Designing a minibinder against a HicA family toxin

The target is a type II toxin-antitoxin system HicA family toxin from Bacteroidota.

Target sequence: MAAFKPIKTKCFIAFLKYKKCVEKRSKGSHHQYKCPGCWRTITIRPKDKNIPPLHVMTNLKSMGVSMADFKAWADKNC

Starting binder: GEEEEETEEDEAQQAREEKALRRVFREYERLRKTFSSEEVLRRIRRLLRRLIREGRLDPDMARIGLEYITIQLAEEENQ

Folding the sequences together gives this model.
């Protein structure tokens, strides 16, 4: 059983835009975002209603953003 | 830069870290059925330190995983 609520893909995309990430390229089912200071691109599947919690965690790590900061933003904006 | 072309390597690294965290979450789910939140966190921290020592989990990833578990436990107490 998952202990974490599903995170909506639209919510995470809005967070990427809030962190000044820009869409680098769209390719069918995948969109790639380049975030300031991030060594790799962030890949999002916009067709998925929810993003898996583990993918949220790996993306946040790559962005250098804490889970607490994301949750605080998401509570207000999602 | 050249970072634009690392999608496959990034996915492989992401999958490896995801596998380690999935093990941690399975242990969290098992422990929370029996132990208090405080004891769950103590045991999860011990598992995370072991995985880091074994080179199976990046310390930053461990910190994010621990934050997630801590948030989930706090939310359960507020419900």
């Amino acid at each position: 059983m998952a202990a974490f609520k599903p995170i909506k893909t639209k919510c995470f995309i809005a967070f990427l835009k809030y962190k000044k990430c820009v869409e680098k390229r769209s390719k069918g089912s995948h969109h790639q975002y380049k975030c300031p200071g991030c060594w790799r691109t962030i890949t999002i599947r916009p067709k998925d209603k929810n993003i898996p919690p583990l993918h949220v965690m790996t993306n946040l790590k790559s962005m250098g953003v804490s889970m607490a900061d994301f949750k605080a933003w998401a509570d207000k904006n999602c | 830069g050249e970072e634009e072309e690392e999608t496959e390597e990034d996915e492989a690294q992401q999958a490896r870290e995801e596998k380690a965290l999935r093990r941690v979450f399975r242990e969290y789910e098992r422990l929370r059925k029996t132990f208090s939140s405080e004891e769950v966190l103590r045991r999860i921290r011990r598992l995370l330190r072991r995985l880091i020592r074994e080179g199976r989990l990046d310390p930053d990833m461990a910190r994010i995983g621990l934050e997630y578990i801590t948030i989930q436990l706090a939310e359960e107490e507020n419900q």

Every verdict on binding comes from evaluating a predicted interface, so structures and outcomes alike are computed, not measured.

1. The first variant carries K33R, at a helix 1 position where the binder's lysine has no lasting contact with the target. Computed binding is essentially unchanged, and the starting design remains the parent. Arginine finds no partner either, which probably explains the indifference.

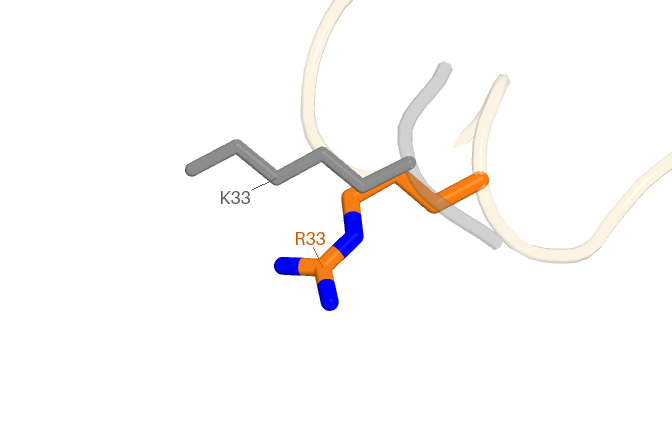
K33R, with the old side chain gray and the new one orange; target residues, blue in other close-ups, are too distant to be drawn. Dashes in these pictures mark polar contacts in a single prediction; a bond that most other predictions lack is treated as absent in the text.

2. Next come Q14L, E17D and D60S. Binder Gln14 hydrogen-bonds to target Thr58, while Glu17 forms a salt bridge with target Lys61 and Asp60, on binder helix 3, rests against that lysine. The result is a large predicted gain, making this the parent. Leu14 lies against target Trp39, Arg40 and Thr58, Asp17 keeps the bridge, and Ser60 only grazes the lysine. Binder Glu11 also reaches target Trp39. A nonpolar leucine plausibly suits the indole ring, though its share of the gain is not isolated.

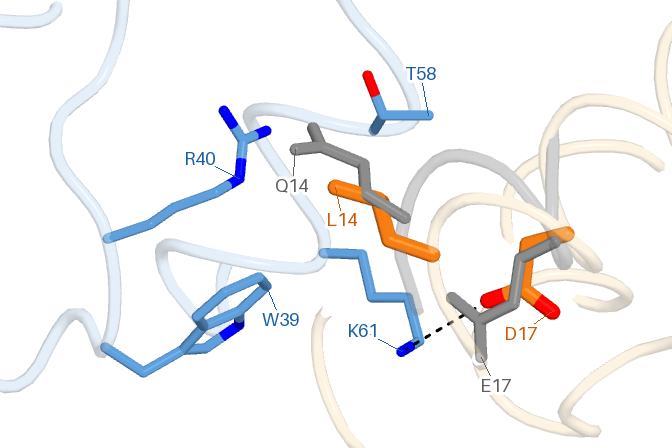
Q14L and E17D near target Trp39, Arg40, Thr58 and Lys61, with the old binder overlaid on the new pose.

3. L14W replaces that leucine, together with F25M and M61V. Binder Phe25 touches target Met57, and binder Met61 covers target Met57, Thr58 and Lys61. Predicted affinity decreases. The binder docks differently, with Trp14 on target His30 and Thr43, Met25 on target Leu54, and Val61 on target Arg40. The altered side-chain sizes may no longer fit the original arrangement.

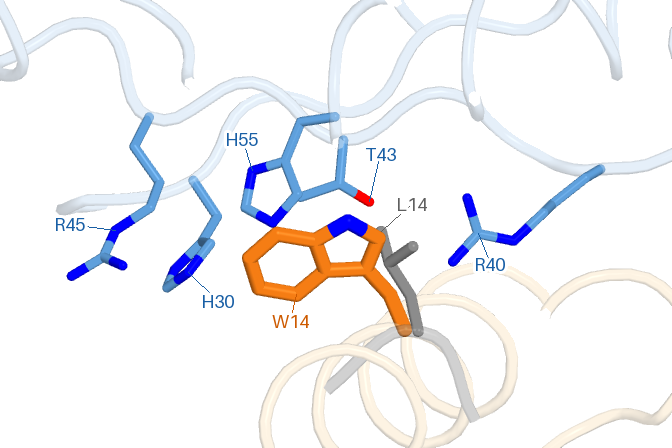
L14W near target His30, Arg40 and Thr43, with the old binder overlaid on the new pose.

4. This variant combines D17E, S60P and I71H. In the parent, Asp17 pairs with target Lys61, Ser60 brushes it, and Ile71 leans on target Lys71. Computed binding goes down sharply. Glu17 and His71 keep their partners, but Pro60 has none, and binder Glu18 and Asp58 lose their packing on target Thr58 and Lys61. Proline may distort helix 3, and histidine may suit the lysine's hydrocarbon stem less well than isoleucine.

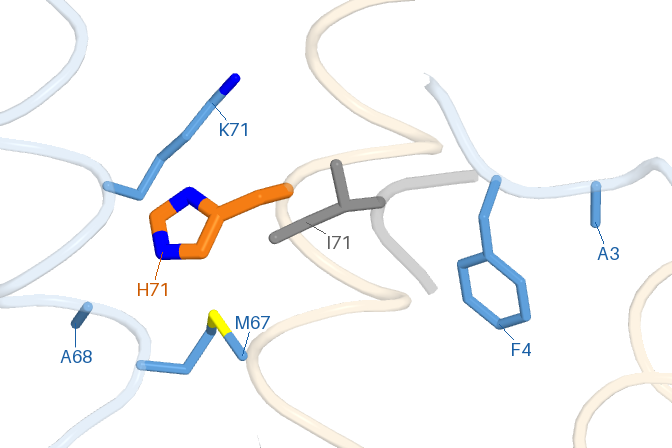
I71H beside target Phe4, Met67 and Lys71.

5. T7E, L21R, D58E and I64L are made together. Binder Thr7 touches target Trp39, Leu21 touches target Leu54, the loop residue Asp58 meets target Lys61, and Ile64 sits among target Met57, Lys61 and Met67. The set is predicted to impair binding severely. No reliable docking emerges, so there are no new contacts to read. A charged arginine facing a nonpolar leucine is one likely cost.

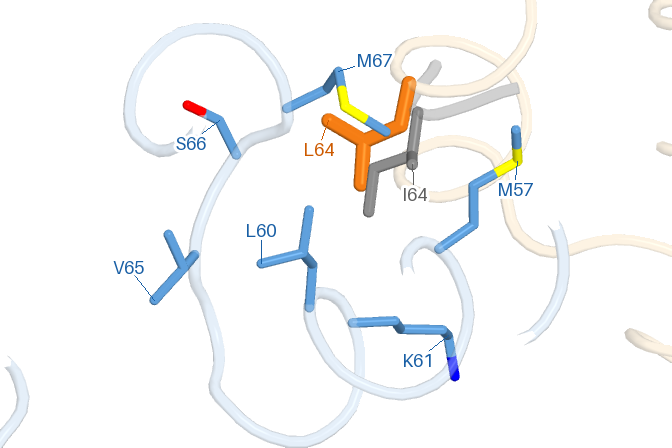
I64L overlaid on the parent's pose, near target Met57, Lys61 and Met67.

6. With L14E, F25W and D58H, the mutations reach binder Leu14 (on target Trp39, Arg40 and Thr58), Phe25 (on target Met57) and Asp58 (on target Lys61). A large predicted loss follows, and the binder cannot be placed with confidence. Trading leucine's nonpolar surface for a carboxylate could be responsible, but so could the other two changes.

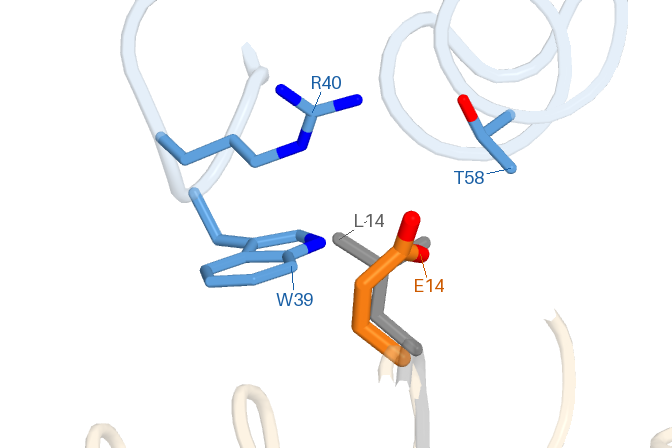
L14E overlaid on the parent's pose, near target Trp39, Arg40 and Thr58.

7. L14R changes the same leucine, alongside M61Q, I64R and E67G. Binder Met61 and Ile64 both lie on target Met57 and Lys61, and binder Glu67 hydrogen-bonds to the backbone of target Met67. This is predicted to destabilize the complex greatly, and the binding mode is left uncertain. Three hydrophobic side chains become polar or charged, and glycine tends to weaken helices, so several causes are plausible.

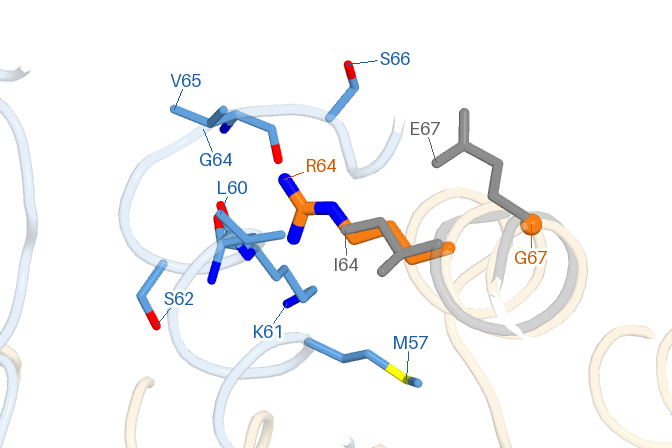
I64R and E67G overlaid on the parent's pose, near target Met57, Leu60 and Lys61.

8. D10E alone lengthens an acidic binder side chain that rests on target Trp39. Predicted affinity increases, and the variant becomes the parent. Glu10 touches the same tryptophan, perhaps more comfortably with its extra methylene. Elsewhere, binder Gln72 gains a hydrogen bond to the backbone of target Phe4, and binder Glu18 slips off target Thr58, so the benefit may reflect a small overall adjustment.

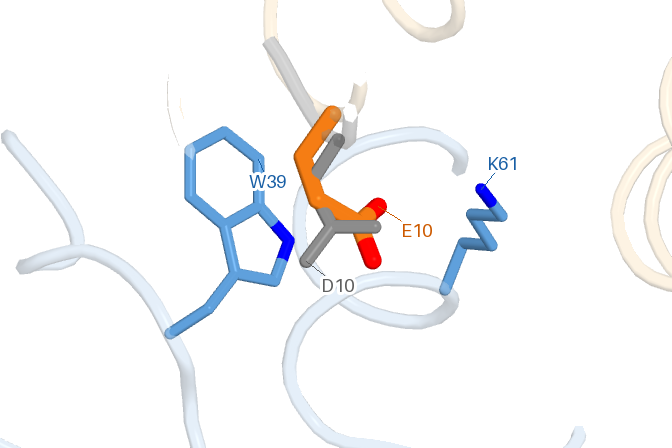
D10E with target Trp39 and Lys61.

9. E76A removes a charge from binder helix 3, where Glu76 has no regular partner on the target. Computed binding holds level, so the parent stays. Alanine makes no contact either. The hydrogen bond from binder Gln72 to target Phe4 disappears, which suggests that it contributes little.

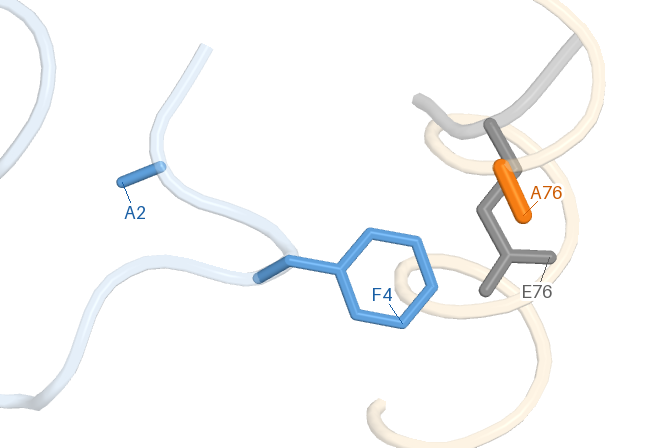
E76A with target Ala2 and Phe4.

10. The next set is L21Y, R32Y, Y68K and Q72N. Binder Leu21 meets target Leu54, Arg32 skims the target's N-terminus, Tyr68 covers target Phe4, Pro53, Met57 and Met67, and Gln72 bonds to the backbone of target Ala3 and Phe4. Predicted affinity decreases steeply, with no trustworthy pose to inspect. Lysine in place of a ring surrounded by nonpolar residues is a reasonable suspect.

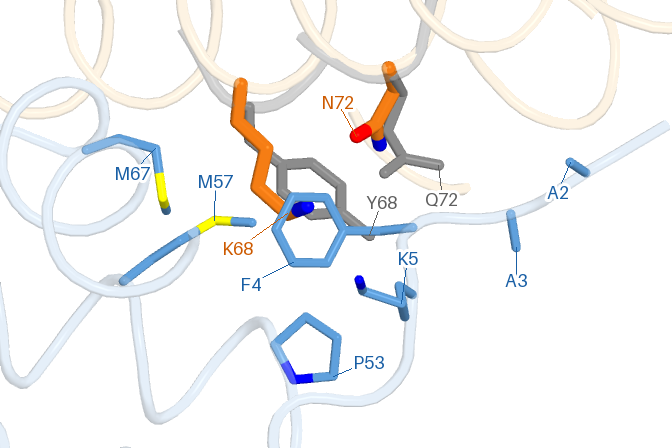
Y68K and Q72N overlaid on the parent's pose, near target Phe4, Pro53, Met57 and Met67.

11. E10R, I64T, E67Q and Y68F alter the binder's glutamate on target Trp39 and three helix 3 residues that converge on target Met67. The outcome is a predicted loss. Arg10 still touches the tryptophan, and Phe68 keeps tyrosine's contacts while adding target Ile7. However, Thr64 no longer reaches target Leu60 and Lys61, and Gln67 lacks the backbone hydrogen bond. Those losses may matter, as may the charge reversal at binder position 10.

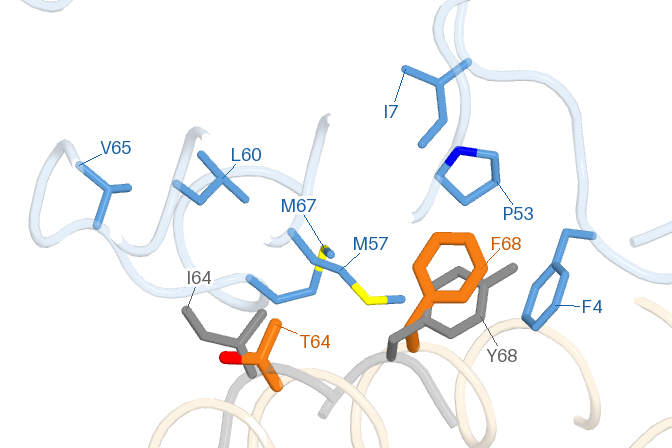
Y68F and I64T among target Phe4, Ile7, Met57, Leu60 and Met67.

12. In the parent, Glu10 lies on target Trp39, Arg32 hardly reaches the target's first residues, and Glu75 forms a salt bridge with target Lys71. Introducing E10Y, R32I and E75D is predicted to impair binding heavily. Tyr10 moves to target Arg40, binder Glu11 and Leu14 leave the tryptophan, and neither Ile32 nor Asp75 holds a contact. The bulky ring may displace helix 1, while aspartate seems too short for the bridge.

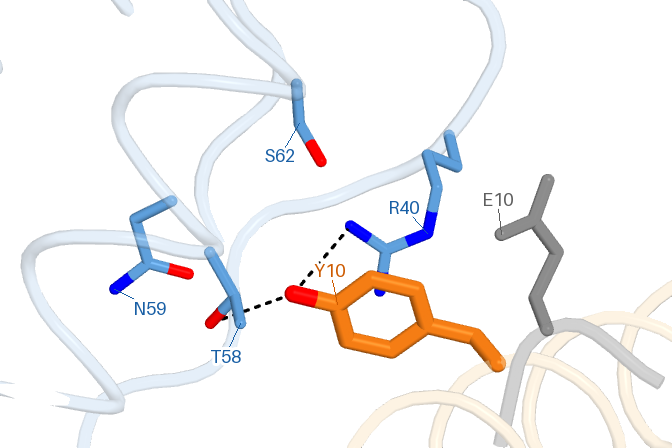
E10Y near target Arg40, Thr58, Asn59 and Ser62, with the old binder overlaid on the new pose.

13. F25W, I64Y and Y68W enlarge three binder side chains that all touch target Met57. Computed binding goes down. Trp25 shifts to target Ala3 and Phe4, Tyr64 hydrogen-bonds to the backbone of target Val65, and of the three only Trp68 stays on target Met57. Binder Glu67 also loses its backbone bond. The new contacts apparently do not repay the disturbed fit around the central methionine.

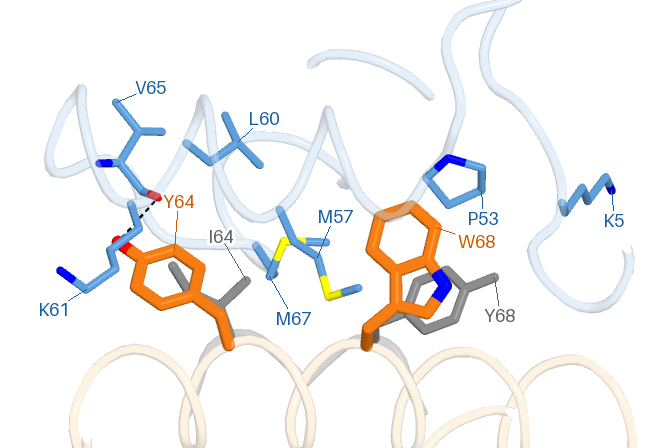
I64Y and Y68W among target Pro53, Met57, Val65 and Met67.

14. E18K, F25L, G65A and Q72A come as a group. Binder Glu18 and Gly65 only graze target His55 and Met57 respectively, Phe25 rests on target Leu54 and Met57, and Gln72 bonds to the target backbone at Ala3 and Phe4. The variant is predicted to stabilize the complex substantially and takes over as parent. Lys18 meets target Thr58, Leu25 adds target Phe4, and Ala72 touches that ring too, while Ala65 remains marginal. Binder Tyr28 and Arg32 gain hydrogen bonds to the backbone of target Ala3 and Met1. Smaller side chains may let the target's N-terminus settle closer, and alanine may steady helix 3, but no mutation can be credited alone.

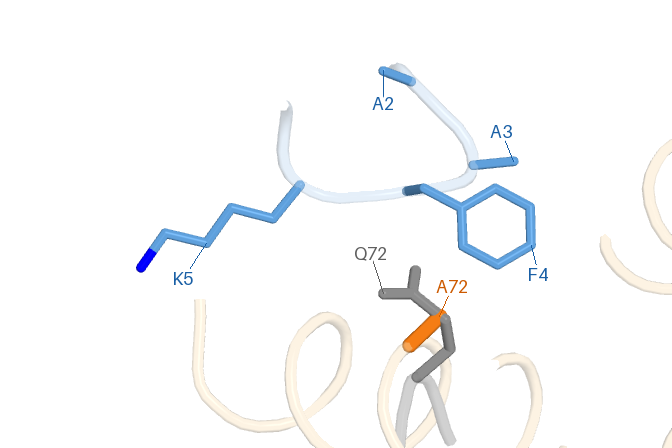
Q72A beside target Ala2, Ala3, Phe4 and Lys5.

15. D58F, S60H and I71V follow. Binder Asp58 now forms a salt bridge with target Lys61, Ser60 brushes that lysine, and Ile71 contacts target Lys71. There is a large predicted loss. His60 and Val71 each touch their lysine, but Phe58 has no partner, binder Met61 leaves target Met57, and the hydrogen bonds from binder Tyr28 and Arg32 vanish. Such scattered losses suggest that the whole interface seats less well.

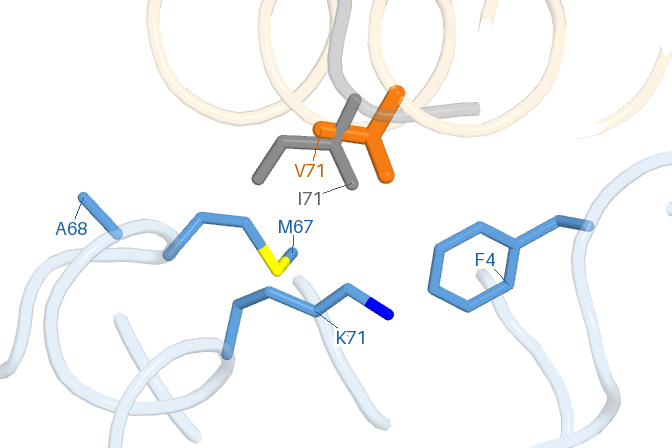
I71V beside target Phe4, Met67, Ala68 and Lys71.

16. I64V trims one carbon from the binder residue lying among target Met57, Lys61 and Met67. Predicted affinity scarcely moves, and the parent is kept. Val64 gives up the lysine but retains both methionines, while binder Met61 loses touch with target Met57. A smaller aliphatic group seems sufficient here.

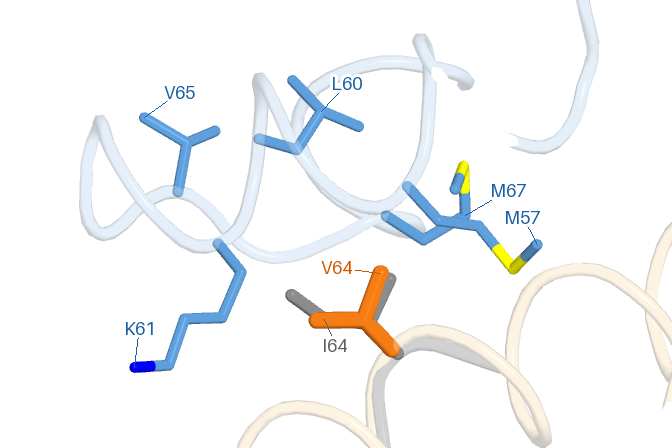
I64V among target Met57, Lys61 and Met67.

17. G1H and E5G change two binder residues without stable contacts, while E10D and D58S change the partners of target Trp39 and Lys61. The net effect on computed binding is neutral, and none is carried forward. Asp10 stays on the tryptophan, and Ser58 only skims the lysine. The loop's salt bridge therefore looks dispensable, and the earlier advantage of Glu10 either depends on context or is masked here.

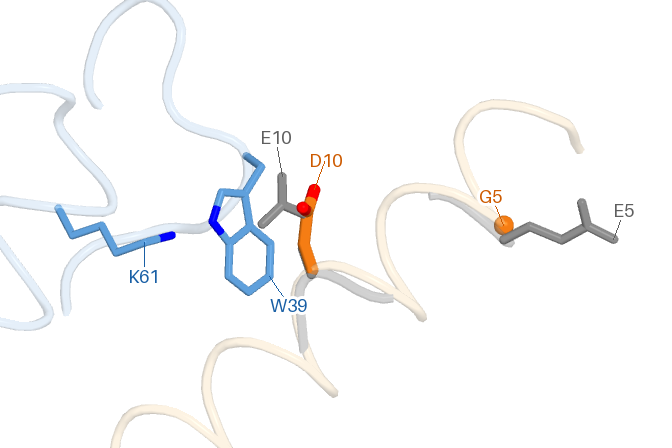
E10D and E5G with target Trp39 and Lys61.

18. Binder Glu29 lies against target Ala3, and E29L makes it nonpolar. Neither a gain nor a loss is predicted, so the parent stands. Leu29 keeps the contact, while binder Tyr28 and Arg32 lose their bonds to the target backbone. Either better packing offsets that loss or these bonds are worth little.

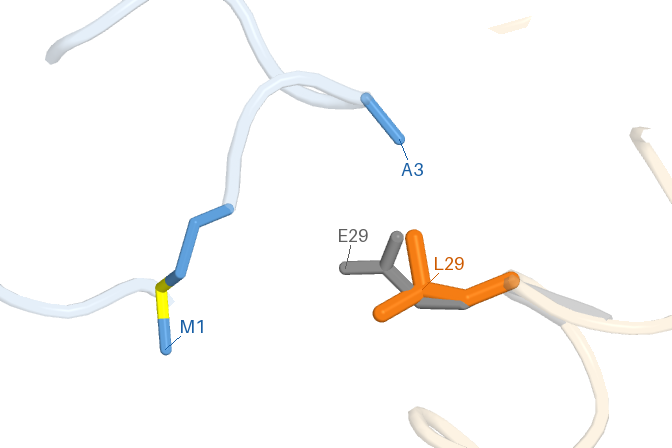
E29L beside target Met1 and Ala3.

19. E10D, L21V and Y68R affect binder Glu10 on target Trp39, Leu21 on target Leu54 and Met57, and Tyr68 amid target Phe4, Pro53, Val56, Met57 and Met67. The combination is predicted to impair binding. Asp10 keeps its contact, but Val21 reaches only the leucine. Arg68 bonds to the backbone of target Lys5 while giving up target Pro53 and Val56. Thinner hydrophobic coverage, with a charge in its midst, is the likely cost.

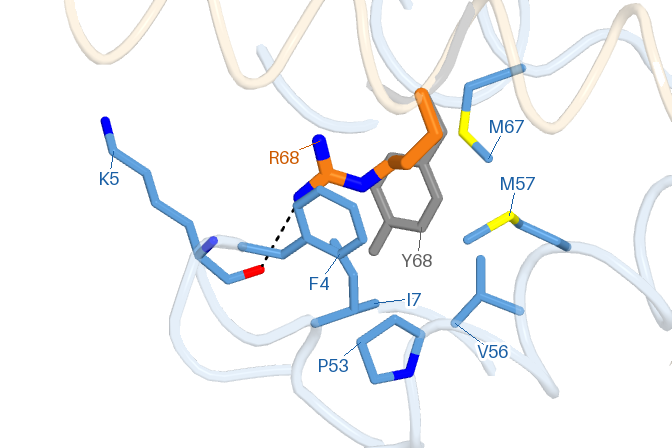
Y68R among target Phe4, Lys5, Pro53, Val56, Met57 and Met67.

The best design overall is variant 14, with predicted binding far above that of the start. It carries D10E, Q14L, E17D, E18K, F25L, D60S, G65A and Q72A.

Final binder: GEEEEETEEEEAQLARDKKALRRVLREYERLRKTFSSEEVLRRIRRLLRRLIREGRLDPSMARIALEYITIALAEEENQ

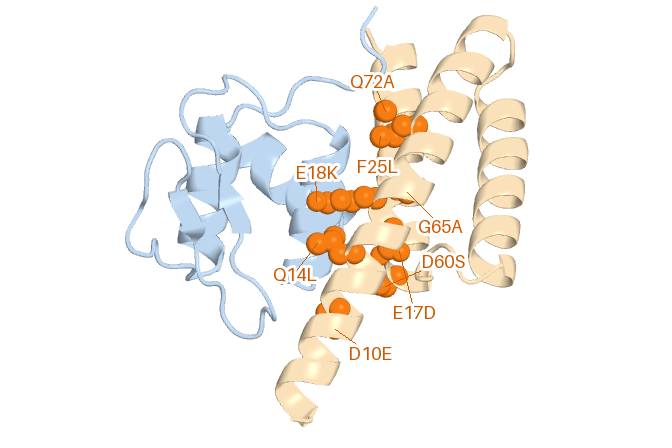
The final complex, with the target pale blue, the binder pale orange and side chains that differ from the start as orange spheres.

For this target, the predictions favor a binder that covers the nonpolar surface formed by target Phe4, Pro53, Leu54, Met57 and Met67. On the binder, that means medium-sized hydrophobic residues at 21, 25 and 61, isoleucine or valine at 64, and tyrosine at 68, with alanines at 65 and 72 in the best combination. At a second patch, around target Trp39, they favor binder Leu14 with an acidic residue at 10. Around the edge, the best design keeps binder Glu67 on the backbone of target Met67, and binder Ile71 and Glu75 against target Lys71. Binder positions 29, 33 and 76 tolerate the substitutions tried.

The predictions argue against charges at binder positions 14, 21, 64 and 68, against bulkier rings at 10, 14, 25, 64 and 68, and against proline at 60. These warnings come from combined mutations, so each is tentative. In general, side chains that fit the hydrophobic surface appear to matter more than any single peripheral hydrogen bond.